Engineer: A phenylalanine on a helix, next to a run of acidic residues, marks this site on the tRNA-splicing endonuclease EndA of Methanosarcina mazei.

The target is: MNLLKTQLKGDRVLAGKEAVAELYKTGYFGRPKDDGLELSLVEAAYLQSRGKLDIELEGKLLGFRAFFEQASLRQQNFELKYIVYKDLKERGYYVQPSAADFRVYPRGSHPGKSAAKIFVHVLSERQPLSVKLLQESVASAENVHKQFILAVVDEESDLTFYEIKSASPKGEMPEPFPAVKADATFLEDRVIAWDAEASGALYSRGFYGKMLDPERLQLSLVESLYLFSRGVIVVRDRKGKIFSFDEFVEKASEIEGSFLRKYSAYKALRDSGHVVKTGFKFGTHFRVYRKVESIEKIPHSEYLVNVIPEDYEFRLPVMSGAVRLANSVRKRMLFAVEKGEEVEYLDIGRVKM

The starting minibinder, 81 residues long, is: SPEVQQEIQKLAKEIQDLAKRAQEMGDPRAARLVQFLARAIKLFLERLEQTGDELLLELAKRFIERLEERVEKLEQRAQEG

Predicted complex (target, then binder):
Amino acid sequence: MNLLKTQLKGDRVLAGKEAVAELYKTGYFGRPKDDGLELSLVEAAYLQSRGKLDIELEGKLLGFRAFFEQASLRQQNFELKYIVYKDLKERGYYVQPSAADFRVYPRGSHPGKSAAKIFVHVLSERQPLSVKLLQESVASAENVHKQFILAVVDEESDLTFYEIKSASPKGEMPEPFPAVKADATFLEDRVIAWDAEASGALYSRGFYGKMLDPERLQLSLVESLYLFSRGVIVVRDRKGKIFSFDEFVEKASEIEGSFLRKYSAYKALRDSGHVVKTGFKFGTHFRVYRKVESIEKIPHSEYLVNVIPEDYEFRLPVMSGAVRLANSVRKRMLFAVEKGEEVEYLDIGRVKM
Amino acid sequence: SPEVQQEIQKLAKEIQDLAKRAQEMGDPRAARLVQFLARAIKLFLERLEQTGDELLLELAKRFIERLEERVEKLEQRAQEG
Repeated sequence: MNLLKTQLKGDRVLAGKEAVAELYKTGYFGRPKDDGLELSLVEAAYLQSRGKLDIELEGKLLGFRAFFEQASLRQQNFELKYIVYKDLKERGYYVQPSAADFRVYPRGSHPGKSAAKIFVHVLSERQPLSVKLLQESVASAENVHKQFILAVVDEESDLTFYEIKSASPKGEMPEPFPAVKADATFLEDRVIAWDAEASGALYSRGFYGKMLDPERLQLSLVESLYLFSRGVIVVRDRKGKIFSFDEFVEKASEIEGSFLRKYSAYKALRDSGHVVKTGFKFGTHFRVYRKVESIEKIPHSEYLVNVIPEDYEFRLPVMSGAVRLANSVRKRMLFAVEKGEEVEYLDIGRVKM
Repeated sequence: SPEVQQEIQKLAKEIQDLAKRAQEMGDPRAARLVQFLARAIKLFLERLEQTGDELLLELAKRFIERLEERVEKLEQRAQEG
């Protein structure tokens, strides 16, 4: 059988009825139509590169270069989508191009056997990624019980795949705070609780702060506001005057950039039963423990958490670095998205296809 | 105590009214800060209901006065244009 003749028209490649038997029924390429087979541009480029068809535009035969250049003009990010399509096909996946990027069947499945269960979105490492659009895409996939994967193409055309999921982390710590009330003083950039008994209870039972000595507890600013807002501590300035909450927030915000956003995530994580400590040594806002039973046997923390605004745009190299670091220390990487009074979480992890 | 419970309910109502007033001023950033502070004071009042601690009651009243001052400044700015 000679090569199938096809026509480039708009953002599609049209083939005759014989292509249904040769391409669709054997490999599930394209979409059958009344008069033949309709191929996407990435499918047509792939099949052309394998010598399966010829492509004409207005009666002129296009070689691979000429077609590739036409496809690039007709479809945004065509080059990136072709790289990803070709890679997934070479790994043995059945792949359906769509108005979104790709619907992908799990290994061992195809369109005649089951529904596609994977959505793949394609980006260059240089392109920004809106958190708002990402959350919408993840929610859309999860609403129909599908996995969401981001395929990132680097400058050398190597691929990295990320699974992105919504998360609802839950801890196992009991809710009651230690039954204490401690005087504390805001000094420079931290808070010191002075009462030995209260400090010990907050440290050993609540896992707040760090003992400065056997009698005194040092608290971070987010820990301090959390305990102060619950009446567990009372925070004074150097002259002994009790802070109001607005005075505390003003002073803390002068010291810590994005203090209220960081605090919103701190509060949400503590309220859901976690122990929350600084993630500084991991380059993150927090490291988070699902349960801590004893100060003498502190387990490995479960999560690293960075807090971001709802209008955040990921820079993909920065996101990749955070995810890689979390994986290297066997932790999950969560991005806490502040949305008004609530926090929503994205769990981002590297996956192998 | 019935007297303390009645006062706590009065204070909770004042906080809600202040948050509503701030939201009506058309300054979304200022309104979010007022709502944050209002929620923090509300949590403080919840601890008061559990303990009956008079210090917490006096602190809550002080914090509400500060919140009201902030809302009044927002209202003054909105009237001036």

How do they meet?

Analyst: Every structure and effect on binding here is predicted, not measured. That phenylalanine, target F245, is surrounded by binder L37, A40, I41 and F44 from helix 2 and F63 from helix 3. Binder R66 and R70 pair with the target's acidic D246, E247 and E250.

Engineer: What about R to G at position 39, in helix 2?

Analyst: It is predicted to be neutral, so the parent, our best design so far, stays. Glycine gives up the arginine's packing and salt bridge with target E341, suggesting that this pair contributes little.

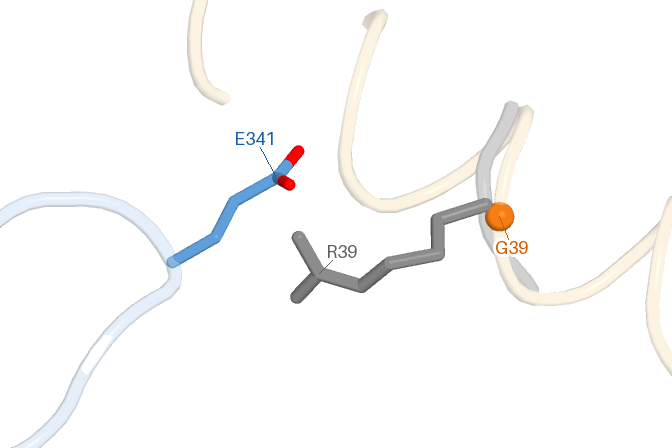
R to G at position 39 near target E341, with the old side chain gray, the new orange and target residues blue. Only one of the repeated predictions is pictured each time, with dashes for its possible hydrogen bonds; a bond that most other predictions lack is treated as absent in the text.

Engineer: And E to L at position 49, further along that helix?

Analyst: The prediction is again neutral, and the change is dropped. Neither side chain keeps contact with the target.

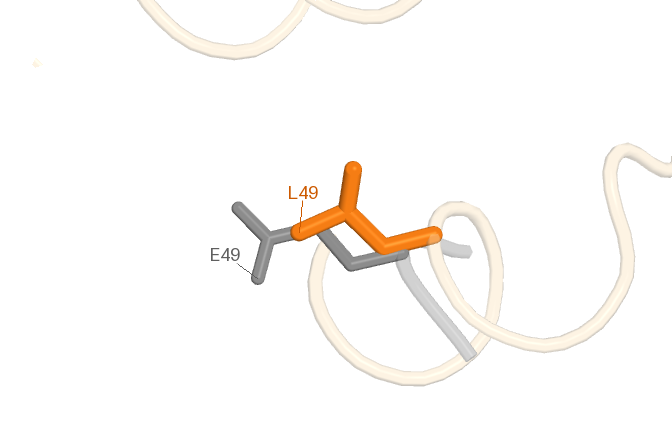
E to L at position 49, with no target residue close enough to draw.

Engineer: The next candidate combines R to M at position 39 with L to E at position 43.

Analyst: This pair is computed to be strongly favorable and becomes the parent. Binder L43 only grazes target S229, R230 and K267, whereas glutamate forms a salt bridge with K267, despite target D271 nearby. An acid plausibly suits this basic spot better than leucine. Binder M39 loses the bridge to target E341 and merely brushes it. This candidate alone cannot separate the two effects.

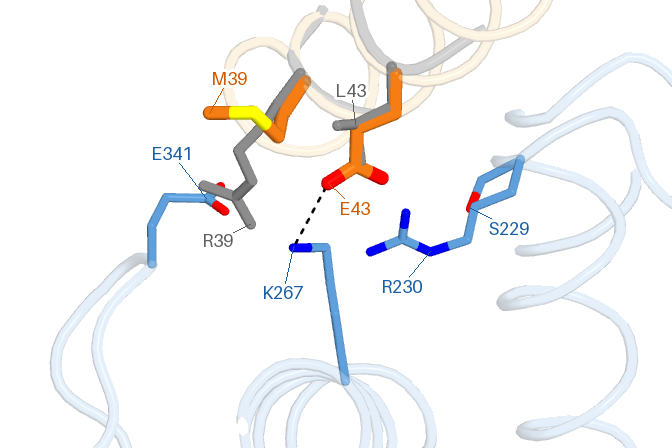
L to E at position 43 and R to M at position 39, with target S229, R230, K267 and E341.

Engineer: What happens on going back from M to R at position 39?

Analyst: The reversal is predicted to be harmless, with no gain, so M39 stays. Arginine hydrogen-bonds to the backbone of target E341 but lies near the like-charged target K267. Since this candidate differs from the start only by E43, the glutamate accounts for the earlier gain.

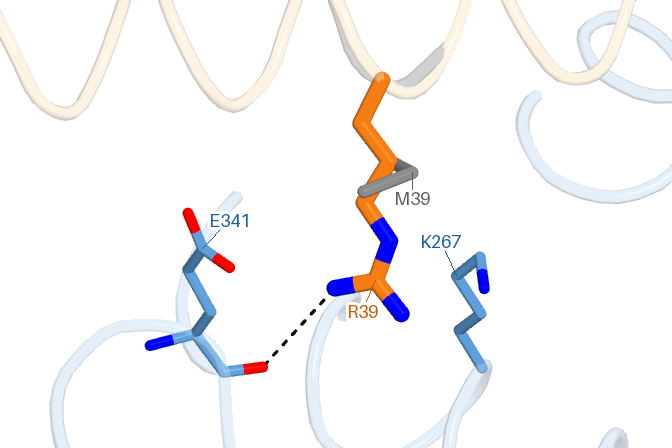
M to R at position 39, with target K267 and E341.

Engineer: How about M to L at position 39 with L to F at position 55, in helix 3?

Analyst: Together they are predicted to be neutral and are not kept. Binder L39 rests more fully against target E341, while F55 lies against target K181 as the leucine does.

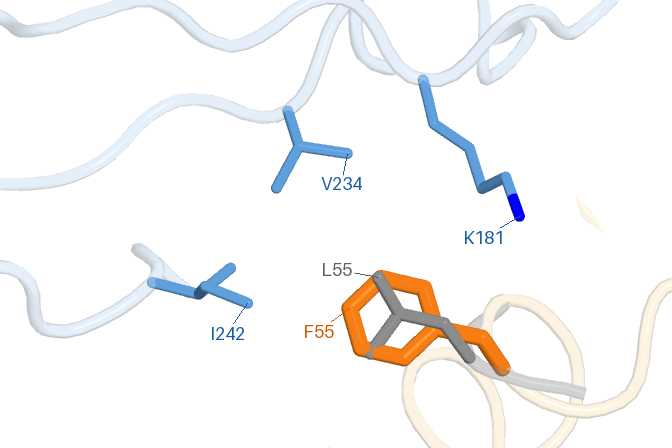
L to F at position 55, with target K181, V234 and I242.

Engineer: And L to K at position 37 with E to D at position 43?

Analyst: That candidate is predicted to be severely deleterious, and the parent stands. It cannot be placed reliably on the target, so any explanation rests on the old contacts. Lysine puts a charge where leucine covers target F245 and D246, and aspartate may be too short to reach target K267. Either or both could be responsible.

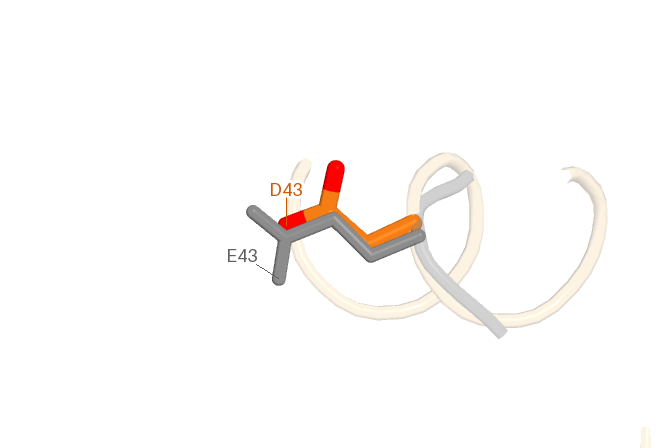
E to D at position 43, with the old binder laid onto the new pose and no target residue close enough to draw.

Engineer: What of E to L at position 49 alongside Q to E at position 79?

Analyst: They are computed to make no real difference, and neither is kept. Position 79 ends helix 3, and neither position holds the target before or after.

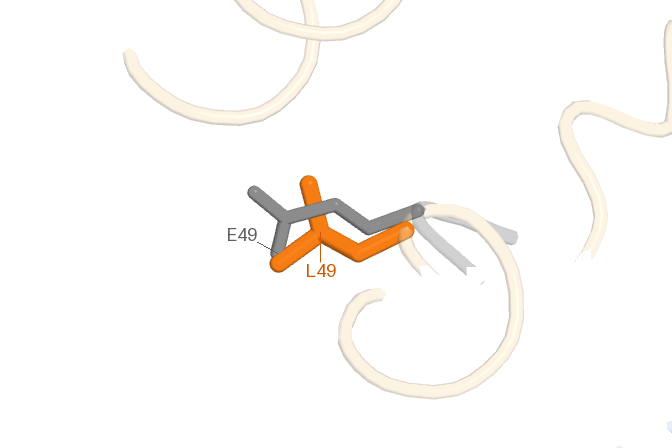
E to L at position 49, with no target residue within drawing range.

Engineer: Next come V to I at position 4, Q to E at position 16 and L to F at position 55.

Analyst: The set is predicted to be slightly helpful, and all three carry forward. Binder F55 keeps target K181 and adds target I242, while the two helix 1 positions make no lasting contact. None can claim the credit, especially as F55 also appears in a neutral candidate.

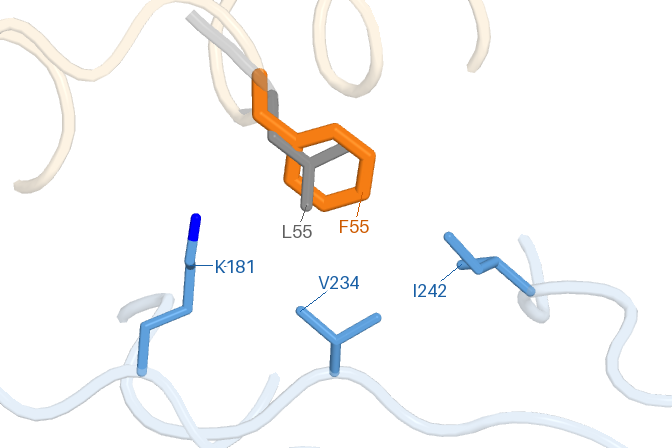
L to F at position 55, beside target K181, V234 and I242.

Engineer: What about A to I at position 40 with E to M at position 49?

Analyst: This is predicted to be beneficial, giving a new parent. Binder A40 touches only target F245, while isoleucine also reaches target L225, plausibly filling hydrophobic space. Elsewhere, binder L37 gains target V249. Position 49 stays off the interface, making I40 the likelier cause, though no candidate isolates it.

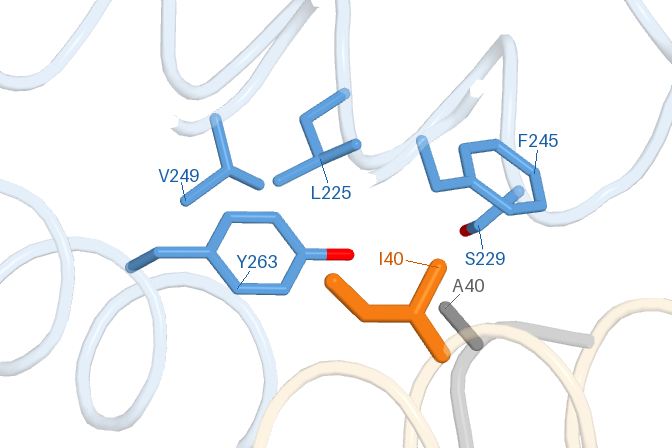
A to I at position 40, with target L225, S229, F245, V249 and Y263.

Engineer: And F to M at position 55?

Analyst: It is computed to be neutral, so F55 stays. Both side chains lean on target K181, which suggests that an aromatic ring is unnecessary.

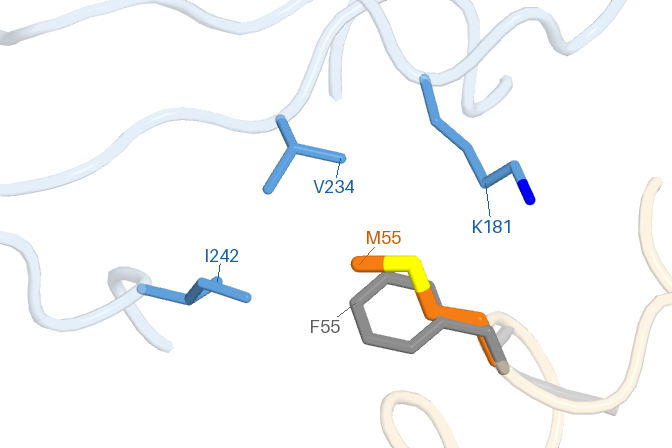
F to M at position 55, with target K181, V234 and I242.

Engineer: How does R to M at position 29 fare?

Analyst: The change is predicted to be harmless but no improvement, and is dropped. Neither residue, early in helix 2, steadily engages the target.

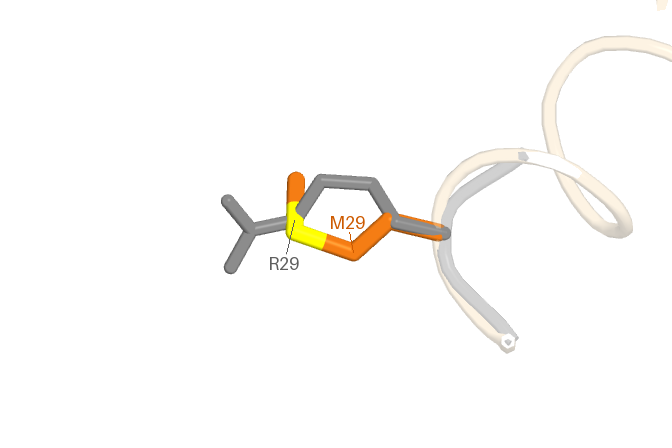
R to M at position 29, with no target residue near enough to show.

Engineer: And Q to Y at position 50?

Analyst: A neutral prediction leaves the parent in place. At this end of helix 2, tyrosine finds no more of a partner than glutamine does.

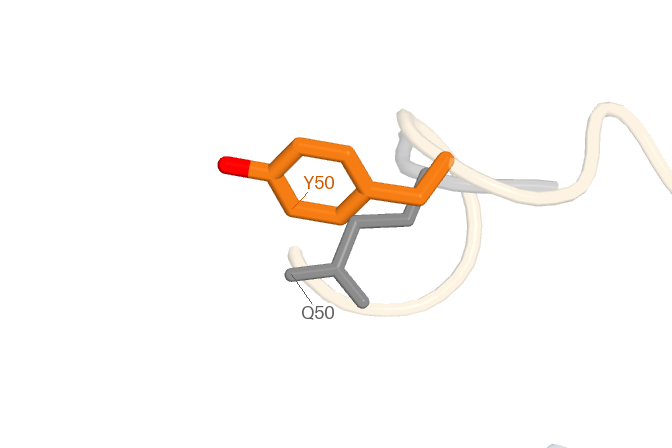
Q to Y at position 50, with no target residue close enough to draw.

Engineer: Suppose Q to Y at position 50 comes with Q to R at position 35 and R to Q at position 77.

Analyst: The trio is computed to be neutral and is not kept. Binder Q35 skims target E341, and arginine skims both it and G340. Positions 50 and 77 make no stable contact. Binder E43 loses its bridge to target K267 without evident cost, so that bridge may not be the glutamate's whole contribution.

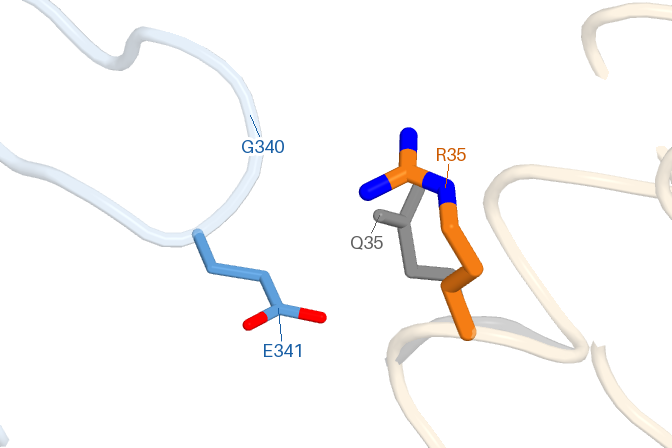
Q to R at position 35, with target G340 and E341.

Engineer: What about E to K at position 65, in helix 3?

Analyst: Reversing this charge is predicted to be neutral, and the parent stays. Neither side chain has a consistent partner on the target.

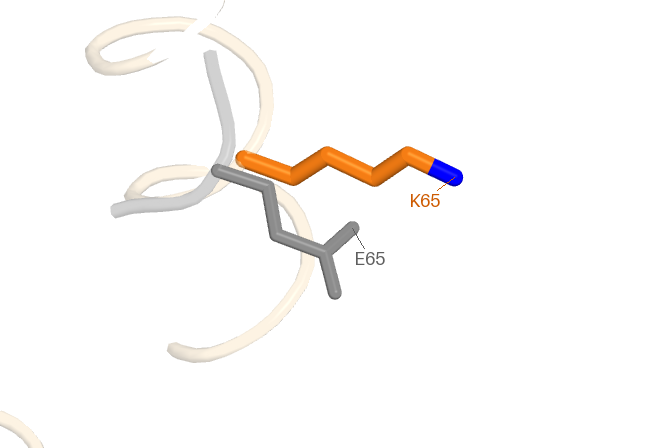
E to K at position 65, with no target residue near enough to show.

Engineer: Which design is best overall?

Analyst: The one carrying I4, E16, M39, I40, E43, M49 and F55, which is predicted to bind far better than the start.

Its sequence is: SPEIQQEIQKLAKEIEDLAKRAQEMGDPRAARLVQFLAMIIKEFLERLMQTGDEFLLELAKRFIERLEERVEKLEQRAQEG

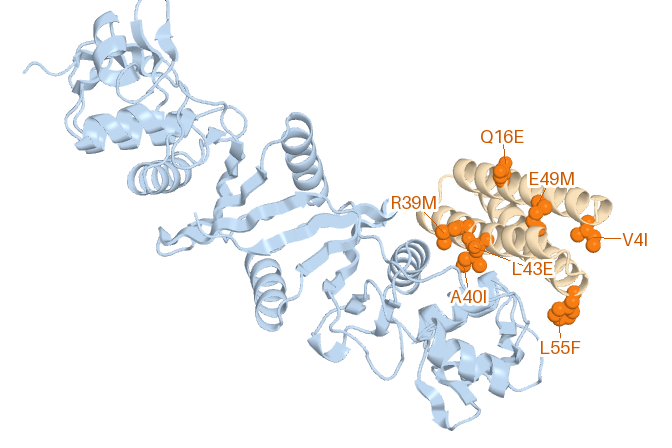
The final complex, with the target pale blue, the binder pale orange and side chains that differ from the start as orange spheres.

Engineer: So what does this target want from a binder?

Analyst: The predictions favor a hydrophobic face around target F245, built from binder L37, I40, I41, F44 and F63, with binder F36 and I40 reaching target L225. At its rim, the clearest gain is glutamate at binder position 43, facing target K267 and R230. Binder R66 and R70 complement the acidic stretch, though they, like F36, I41, F44 and F63, are supported only by contacts.

Position 55 accepts leucine, phenylalanine or methionine, position 39 tolerates varied side chains, and changes confined to positions off the interface do little. The combination to avoid is lysine at position 37 with the shorter aspartate at position 43.